Mutants of a nanobody against ribosomal protein bL9

The target is large ribosomal subunit protein bL9 from Chlamydiaceae: MKPQLLLLEDVDGLGRSGDLVVAKPGYVRNYLLPKGKAVVASAGTLRLQAKLQEQRLLQAAADKEESLRLAETLRSLVLDFQVRVDSENNMYGSVTVNDIISVADQKGVVLTRKNFPRAHSGVKTLGKHVIGLKLKEGVTADLHLEVRADHEIAEQKELQSMEEQED

The starting nanobody, numbered sequentially like the target, is: QVQLQESGGGLVQPGGSLRLSCAASGFLRAKMEISWVRQAPGEGREWVSSISRWATNEWYADSVKGRFTIARDNVKNTLYLLMDSLKSDDTAVYYCAKLSMLKDPVGPDYWGQGTQVTVSS

This is the structural model for those sequences.
Amino acid sequence: MKPQLLLLEDVDGLGRSGDLVVAKPGYVRNYLLPKGKAVVASAGTLRLQAKLQEQRLLQAAADKEESLRLAETLRSLVLDFQVRVDSENNMYGSVTVNDIISVADQKGVVLTRKNFPRAHSGVKTLGKHVIGLKLKEGVTADLHLEVRADHEIAEQKELQSMEEQED
Amino acid sequence: QVQLQESGGGLVQPGGSLRLSCAASGFLRAKMEISWVRQAPGEGREWVSSISRWATNEWYADSVKGRFTIARDNVKNTLYLLMDSLKSDDTAVYYCAKLSMLKDPVGPDYWGQGTQVTVSS
Repeated sequence: MKPQLLLLEDVDGLGRSGDLVVAKPGYVRNYLLPKGKAVVASAGTLRLQAKLQEQRLLQAAADKEESLRLAETLRSLVLDFQVRVDSENNMYGSVTVNDIISVADQKGVVLTRKNFPRAHSGVKTLGKHVIGLKLKEGVTADLHLEVRADHEIAEQKELQSMEEQED
Repeated sequence: QVQLQESGGGLVQPGGSLRLSCAASGFLRAKMEISWVRQAPGEGREWVSSISRWATNEWYADSVKGRFTIARDNVKNTLYLLMDSLKSDDTAVYYCAKLSMLKDPVGPDYWGQGTQVTVSS
């Protein structure tokens, strides 16, 4: 018996623009209506609902096309990282998601934290790695990384070893 | 001004245990990836363990895996290394550190003063 509301924009935990929803009266009065996120549904709002649903479908189609193009770009991309290591070739820390986003941006590929798995906090070993990304509209893609030891550290170790032998 | 300070080192028999602590202060308080690095006399620095800023990931060198446990308390801004089943090869000065990982851009490194761990047989 609660009045239905037409959402004018996406609202987390409630619905998407163009949806008819029901919400608690206090939430409606103090948030949804004053902030312009919804209107009370009526026979007069059916054209608005149809327009919002059409706009949502068009946006979803555009987002999916964008995601498929990004996925194609990612198939041909390998991000290279040169990292500091100890004398046993152990990394002193990780290549973080923020590092990966920054390097991808340098290659003209825009990624955000939302594209990465929530549990993924960094890459800690040398070699080749693959990260499964989530793009918009259910599209997934693999991001390929190559993590290499910094040659300057390896060169310093080789020179020090040669110096000790010659003494 | 000290930003990282280690404690808890000492002399221990083989098979013994120690718990190292690292207090972080200033801009190095919680919310950074921090590592334990050790250096034996006459040797280069060896990475031991790292923990992510939210403790969602823990990493260990193969030489200590299964024997050492890293943890952090972001409320106390303290990093811990619990060392079990200690061996003579574990004798070293242990540092906690915030290290710059990538060649470009290079950031500054921050090291503690170190704490001595000696495992005598």

All structures and outcomes here are a model's predictions about the interface, and none comes from an experiment.

Problem. How does the starting nanobody fare with W59->T in CDR2 and M101->T in CDR3?

Solution. It ranks far worse. Binder W59 originally rests against target K124, while M101 lies along the target's M91–S94 loop and pairs its backbone with that of R84. The mutant cannot be placed reliably. Threonine is probably too short to replace these large side chains, though either mutation could be responsible. The start remains the working design.

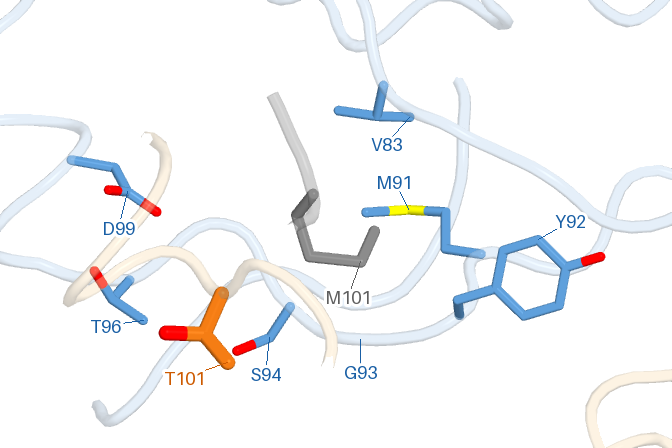
M101->T is overlaid on the earlier pose near target M91–S94, with the old side chain gray, the new one orange and target residues blue. In every panel, a dashed line is a polar contact in that particular model; some don't hold up in repeat predictions, and the text doesn't count them.

Problem. What follows from E33->D in CDR1 together with K103->H in CDR3?

Solution. The pair is predicted to diminish binding and is dropped. Binder E33 hydrogen-bonds to the side chain and backbone of target S94, and K103 lies against target Q82 and D150. The mutant's placement is uncertain. Aspartate keeps the charge but may fall short of S94, and histidine lacks lysine's reach and dependable positive charge.

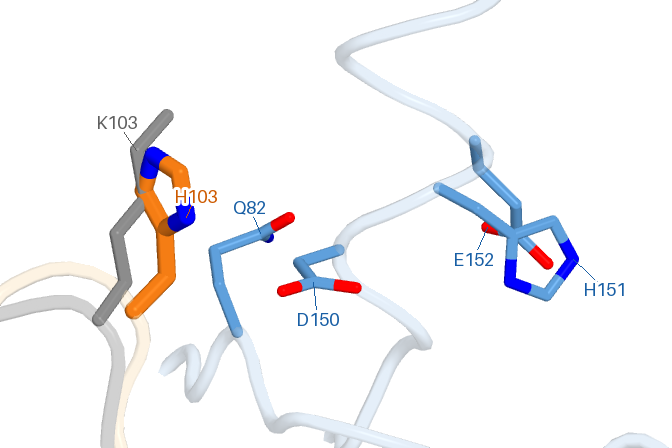
K103->H is shown beside target Q82 and D150.

Problem. Does combining S35->N in CDR1 with W59->S in CDR2 help or hurt?

Solution. This mutant is less likely to bind, by the model, and is set aside. Binder S35 has no consistent target contact, whereas W59 offers target K124 a broad aromatic face. Losing that ring is a plausible cost, but with paired mutations and no trustworthy pose, the cause stays open.

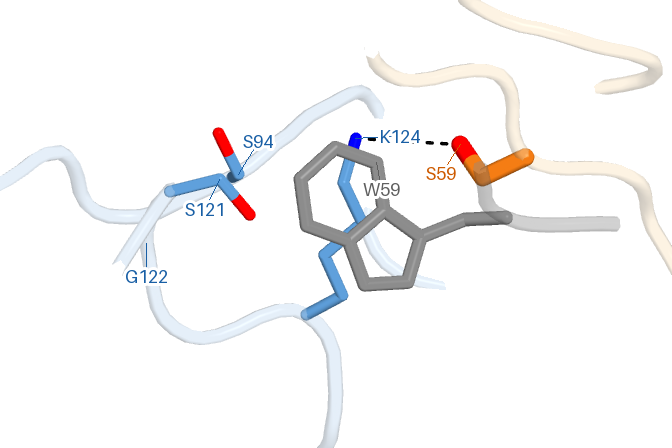
W59->S appears with target S94, S121 and K124.

Problem. Where does a mutant with N57->I in CDR2 and L102->G in CDR3 rank?

Solution. It ranks worse, so the working design is unchanged. Binder N57 has no regular partner, but L102 nestles against target F81, V95 and D99. The model finds no convincing arrangement for the mutant. Glycine presumably leaves the nonpolar F81 and V95 uncovered, although the isoleucine may also contribute.

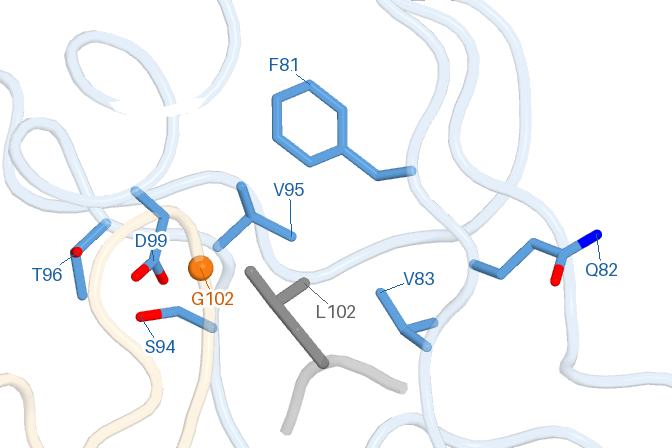
L102->G is laid onto the earlier pose near target F81, V95 and D99.

Problem. What does G107->N in CDR3 do on its own?

Solution. It is predicted to boost binding greatly, and the mutant becomes the working design. Where glycine makes no lasting contact, asparagine hydrogen-bonds to D99 and S102 on a target helix. Neighbouring binder V106 also comes to rest on target V103. The amide seems to suit these polar helix residues and to anchor this stretch of CDR3.

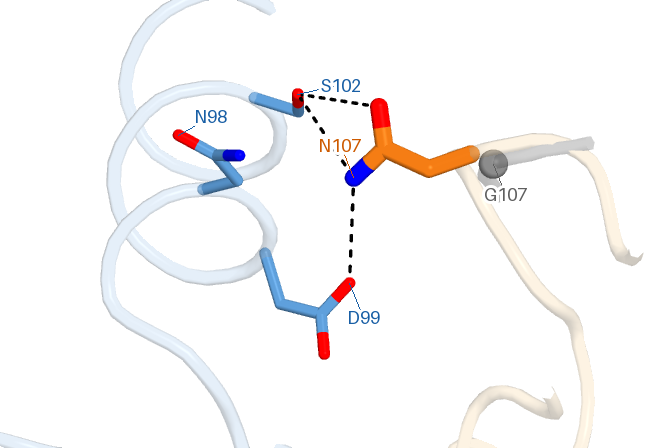
G107->N is shown with target N98, D99 and S102, the old binder laid onto the new pose.

Problem. With N107 in place, how does M101->R in CDR3 compare?

Solution. The mutant is far less likely to bind, by the model, and methionine stays. Binder M101 fits against target R84 and the M91–S94 loop, while the arginine version has no reliable pose. A flexible nonpolar chain apparently suits this spot better than a positive charge beside R84.

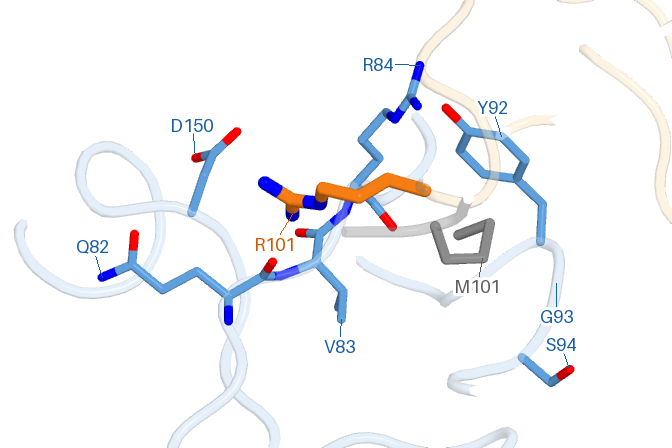
M101->R is overlaid on the earlier pose near target R84, Y92 and S94.

Problem. What is the effect of R53->E and N57->D, both in CDR2?

Solution. The mutant ranks better, and both mutations enter the working design. Binder R53 has no steady partner, but E53 forms a salt bridge with target R113. Binder N57 by now leans on target K124, and D57 adds a salt bridge to that contact. Binder W54 also meets target S121, and T56 hydrogen-bonds to K124. Acidic residues appear to complement this basic patch, though their separate shares are unknown.

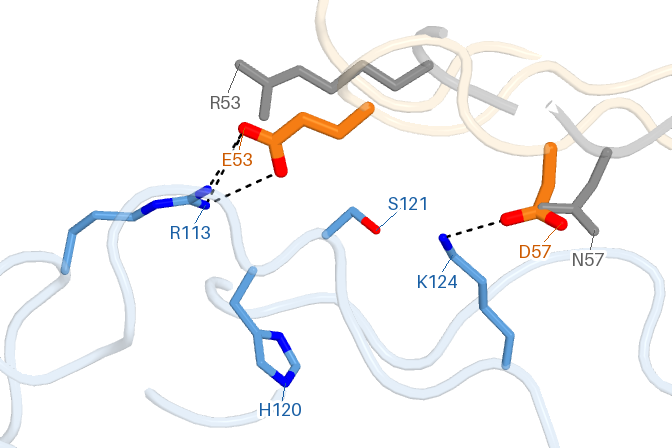
R53->E and N57->D are drawn with target R113, S121 and K124.

Problem. How does the single CDR3 mutation L102->S fare?

Solution. It is predicted to diminish binding and is not kept. Leucine's packing against target F81, V95 and D99 gives way to a backbone hydrogen bond with target R84. The nanobody shifts, gaining hydrogen bonds to target Y92 and S121 but losing contacts made by its own W54, T56 and W59. Serine is probably too small and polar for leucine's place.

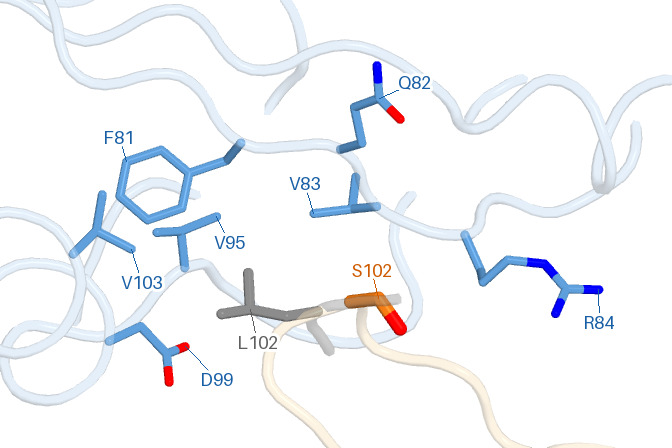
L102->S appears among target F81, R84, V95 and D99.

Problem. Suppose CDR2 takes S50->D and D57->E. What happens?

Solution. The result ranks far worse and is discarded. Binder S50 only grazes target Y92, and D57 pairs with target K124. No dependable pose emerges for the mutant. Aspartate may bury an unpartnered charge near Y92, or the longer glutamate may fit poorly beside K124.

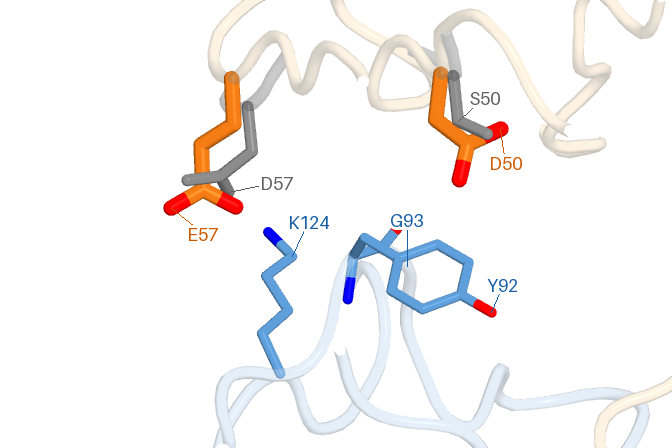
S50->D and D57->E are laid onto the earlier pose near target Y92, G93 and K124.

Problem. Is the nanobody more or less likely to bind with S100->I in CDR3?

Solution. Far less likely, by the model, so serine stays. Binder S100 just brushes target R84 and D99. I100 makes a backbone hydrogen bond to R84, and binder D109 gains a salt bridge there, but the pose moves and binder W54, T56 and W59 lose contacts. The branched side chain may reshape CDR3 at the expense of CDR2.

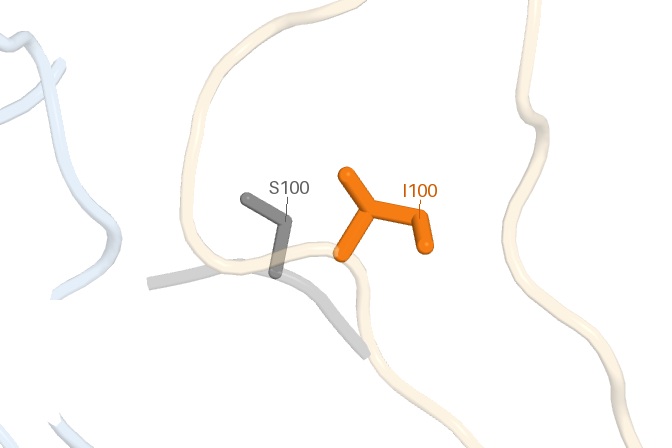
S100->I is shown with the old binder laid onto the new pose and no target residue near enough to draw.

Problem. What comes of S50->N in CDR2 with D109->E in CDR3?

Solution. Together they are predicted to boost binding, and both join the working design. Binder N50 turns serine's glancing contact into a hydrogen bond with the backbone of target Y92, and N107 gains one with the backbone of target N98. Binder position 109 has no steady contact before or after. The neutral amide at 50 offers the simpler explanation, but it is not tested alone.

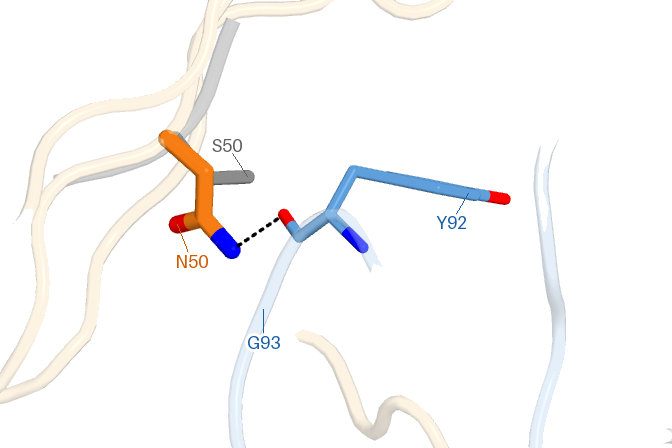
S50->N is drawn beside target Y92 and G93.

Problem. How do T56->I in CDR2 and V106->T in CDR3 affect the ranking?

Solution. The mutant ranks worse, and neither mutation is kept. Binder T56 hydrogen-bonds to target S121 and K124, which isoleucine, lacking a hydroxyl, merely skims. Binder V106 touches target S102 and V103, while threonine retains only V103. Binder E53 also loses its packing against S121. Either polarity swap could account for the decline.

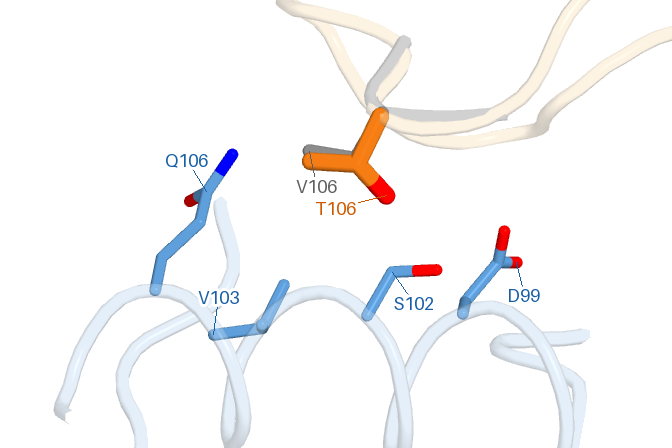
V106->T appears with target S102, V103 and Q106.

Problem. What does the model make of L102->E in CDR3?

Solution. This mutation is predicted to diminish binding sharply, so leucine remains. Glutamate gives up the packing on target F81, V95 and D99 for a backbone bond to R84. In the shifted pose, binder M101 and K103 find new contacts, while E53 and W54 leave target S121. A charge beside nonpolar residues and acidic D99 is probably even less welcome than serine.

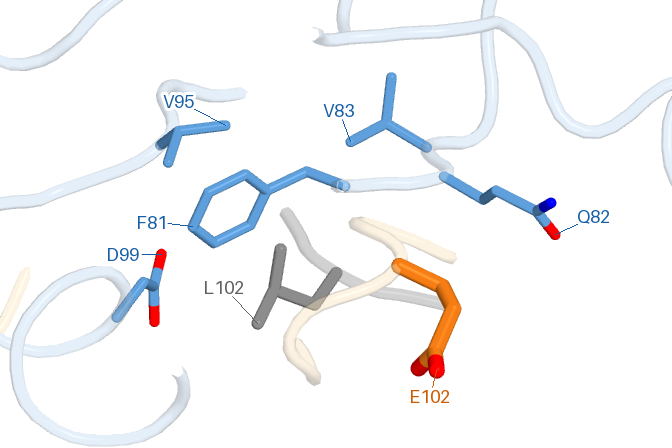
L102->E is shown among target F81, V95 and D99.

Problem. Where does D57->S in CDR2 leave the nanobody?

Solution. It ranks about the same, and the working design keeps D57. Serine still rests against target K124 but loses the salt bridge, and binder S100 loses its backbone bond to target R84. The bridge therefore seems dispensable, hinting that E53 matters more in the earlier acidic pair.

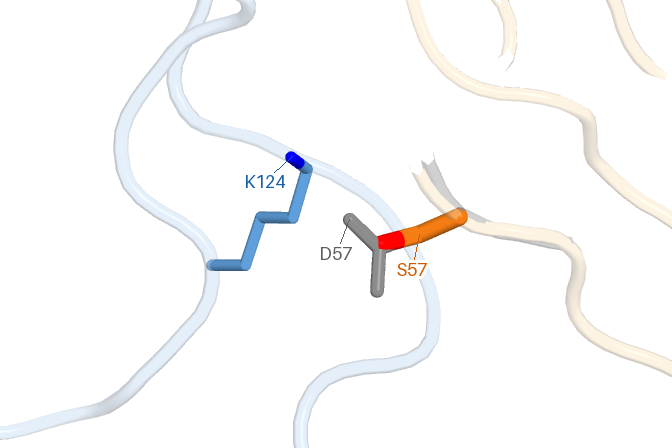
D57->S is drawn with target K124, the old binder laid onto the new pose.

Problem. What results from E33->R in CDR1 plus E53->R in CDR2?

Solution. By the model, this mutant is much less likely to bind, and it is rejected. Binder E33 hydrogen-bonds to target S94 and E53 pairs with target R113, whereas the mutant has no credible placement. Arginine probably disrupts the fit at S94 and faces repulsion from R113, though these effects cannot be separated.

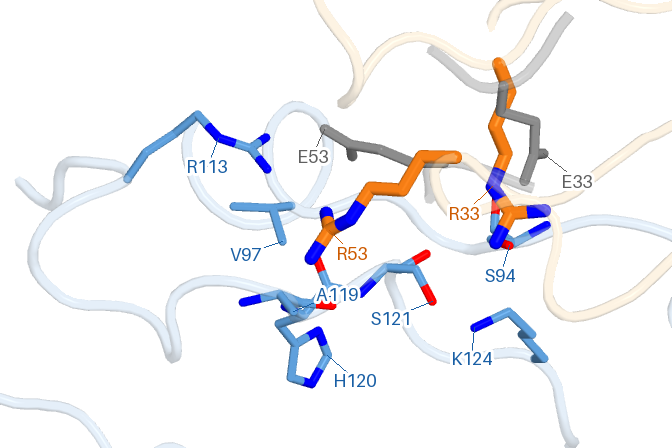
E33->R and E53->R are overlaid on the earlier pose near target S94, R113 and S121.

The best design of the series carries S50->N, R53->E, N57->D, G107->N and D109->E. It ranks far better than the start, and its interface is predicted with confidence.

Its sequence is: QVQLQESGGGLVQPGGSLRLSCAASGFLRAKMEISWVRQAPGEGREWVSNISEWATDEWYADSVKGRFTIARDNVKNTLYLLMDSLKSDDTAVYYCAKLSMLKDPVNPEYWGQGTQVTVSS

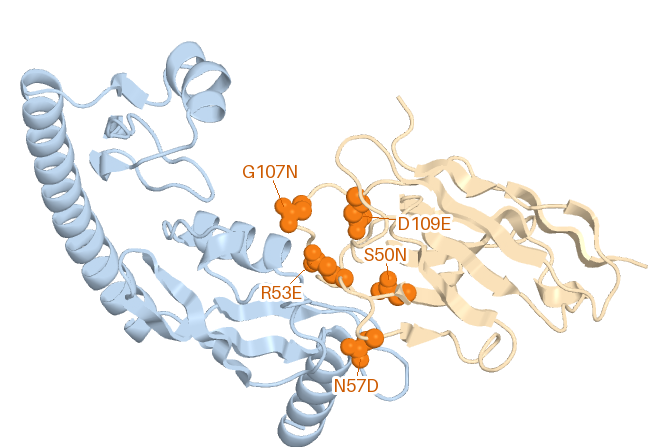
The whole final complex shows the target in pale blue, the binder in pale orange and the side chains that differ from the start as orange spheres.

Against this target, the predictions favor a CDR3 with nonpolar M101 along the target's M91–S94 loop and L102 against target F81 and V95. The backbones of binder M101 and K103 pair with target R84 and Q82, and the lysine reaches target D150. An amide at binder 107, bonding to the target helix around D99 and S102, gives the clearest single gain, with binder V106 packed alongside.

Elsewhere they favor binder E33 at target S94, neutral N50 and aromatic W47 and W59 around target Y92, an acid at 53 facing target R113, and a hydroxyl at 56 near target S121 and K124. These preferences rest on paired mutations or contacts alone. Binder position 57 accepts aspartate or serine. The predictions argue against shrinking or charging binder M101 and L102 and against branched bulk at 100, and, less certainly, against an acid at 50 or arginine at 33 and 53.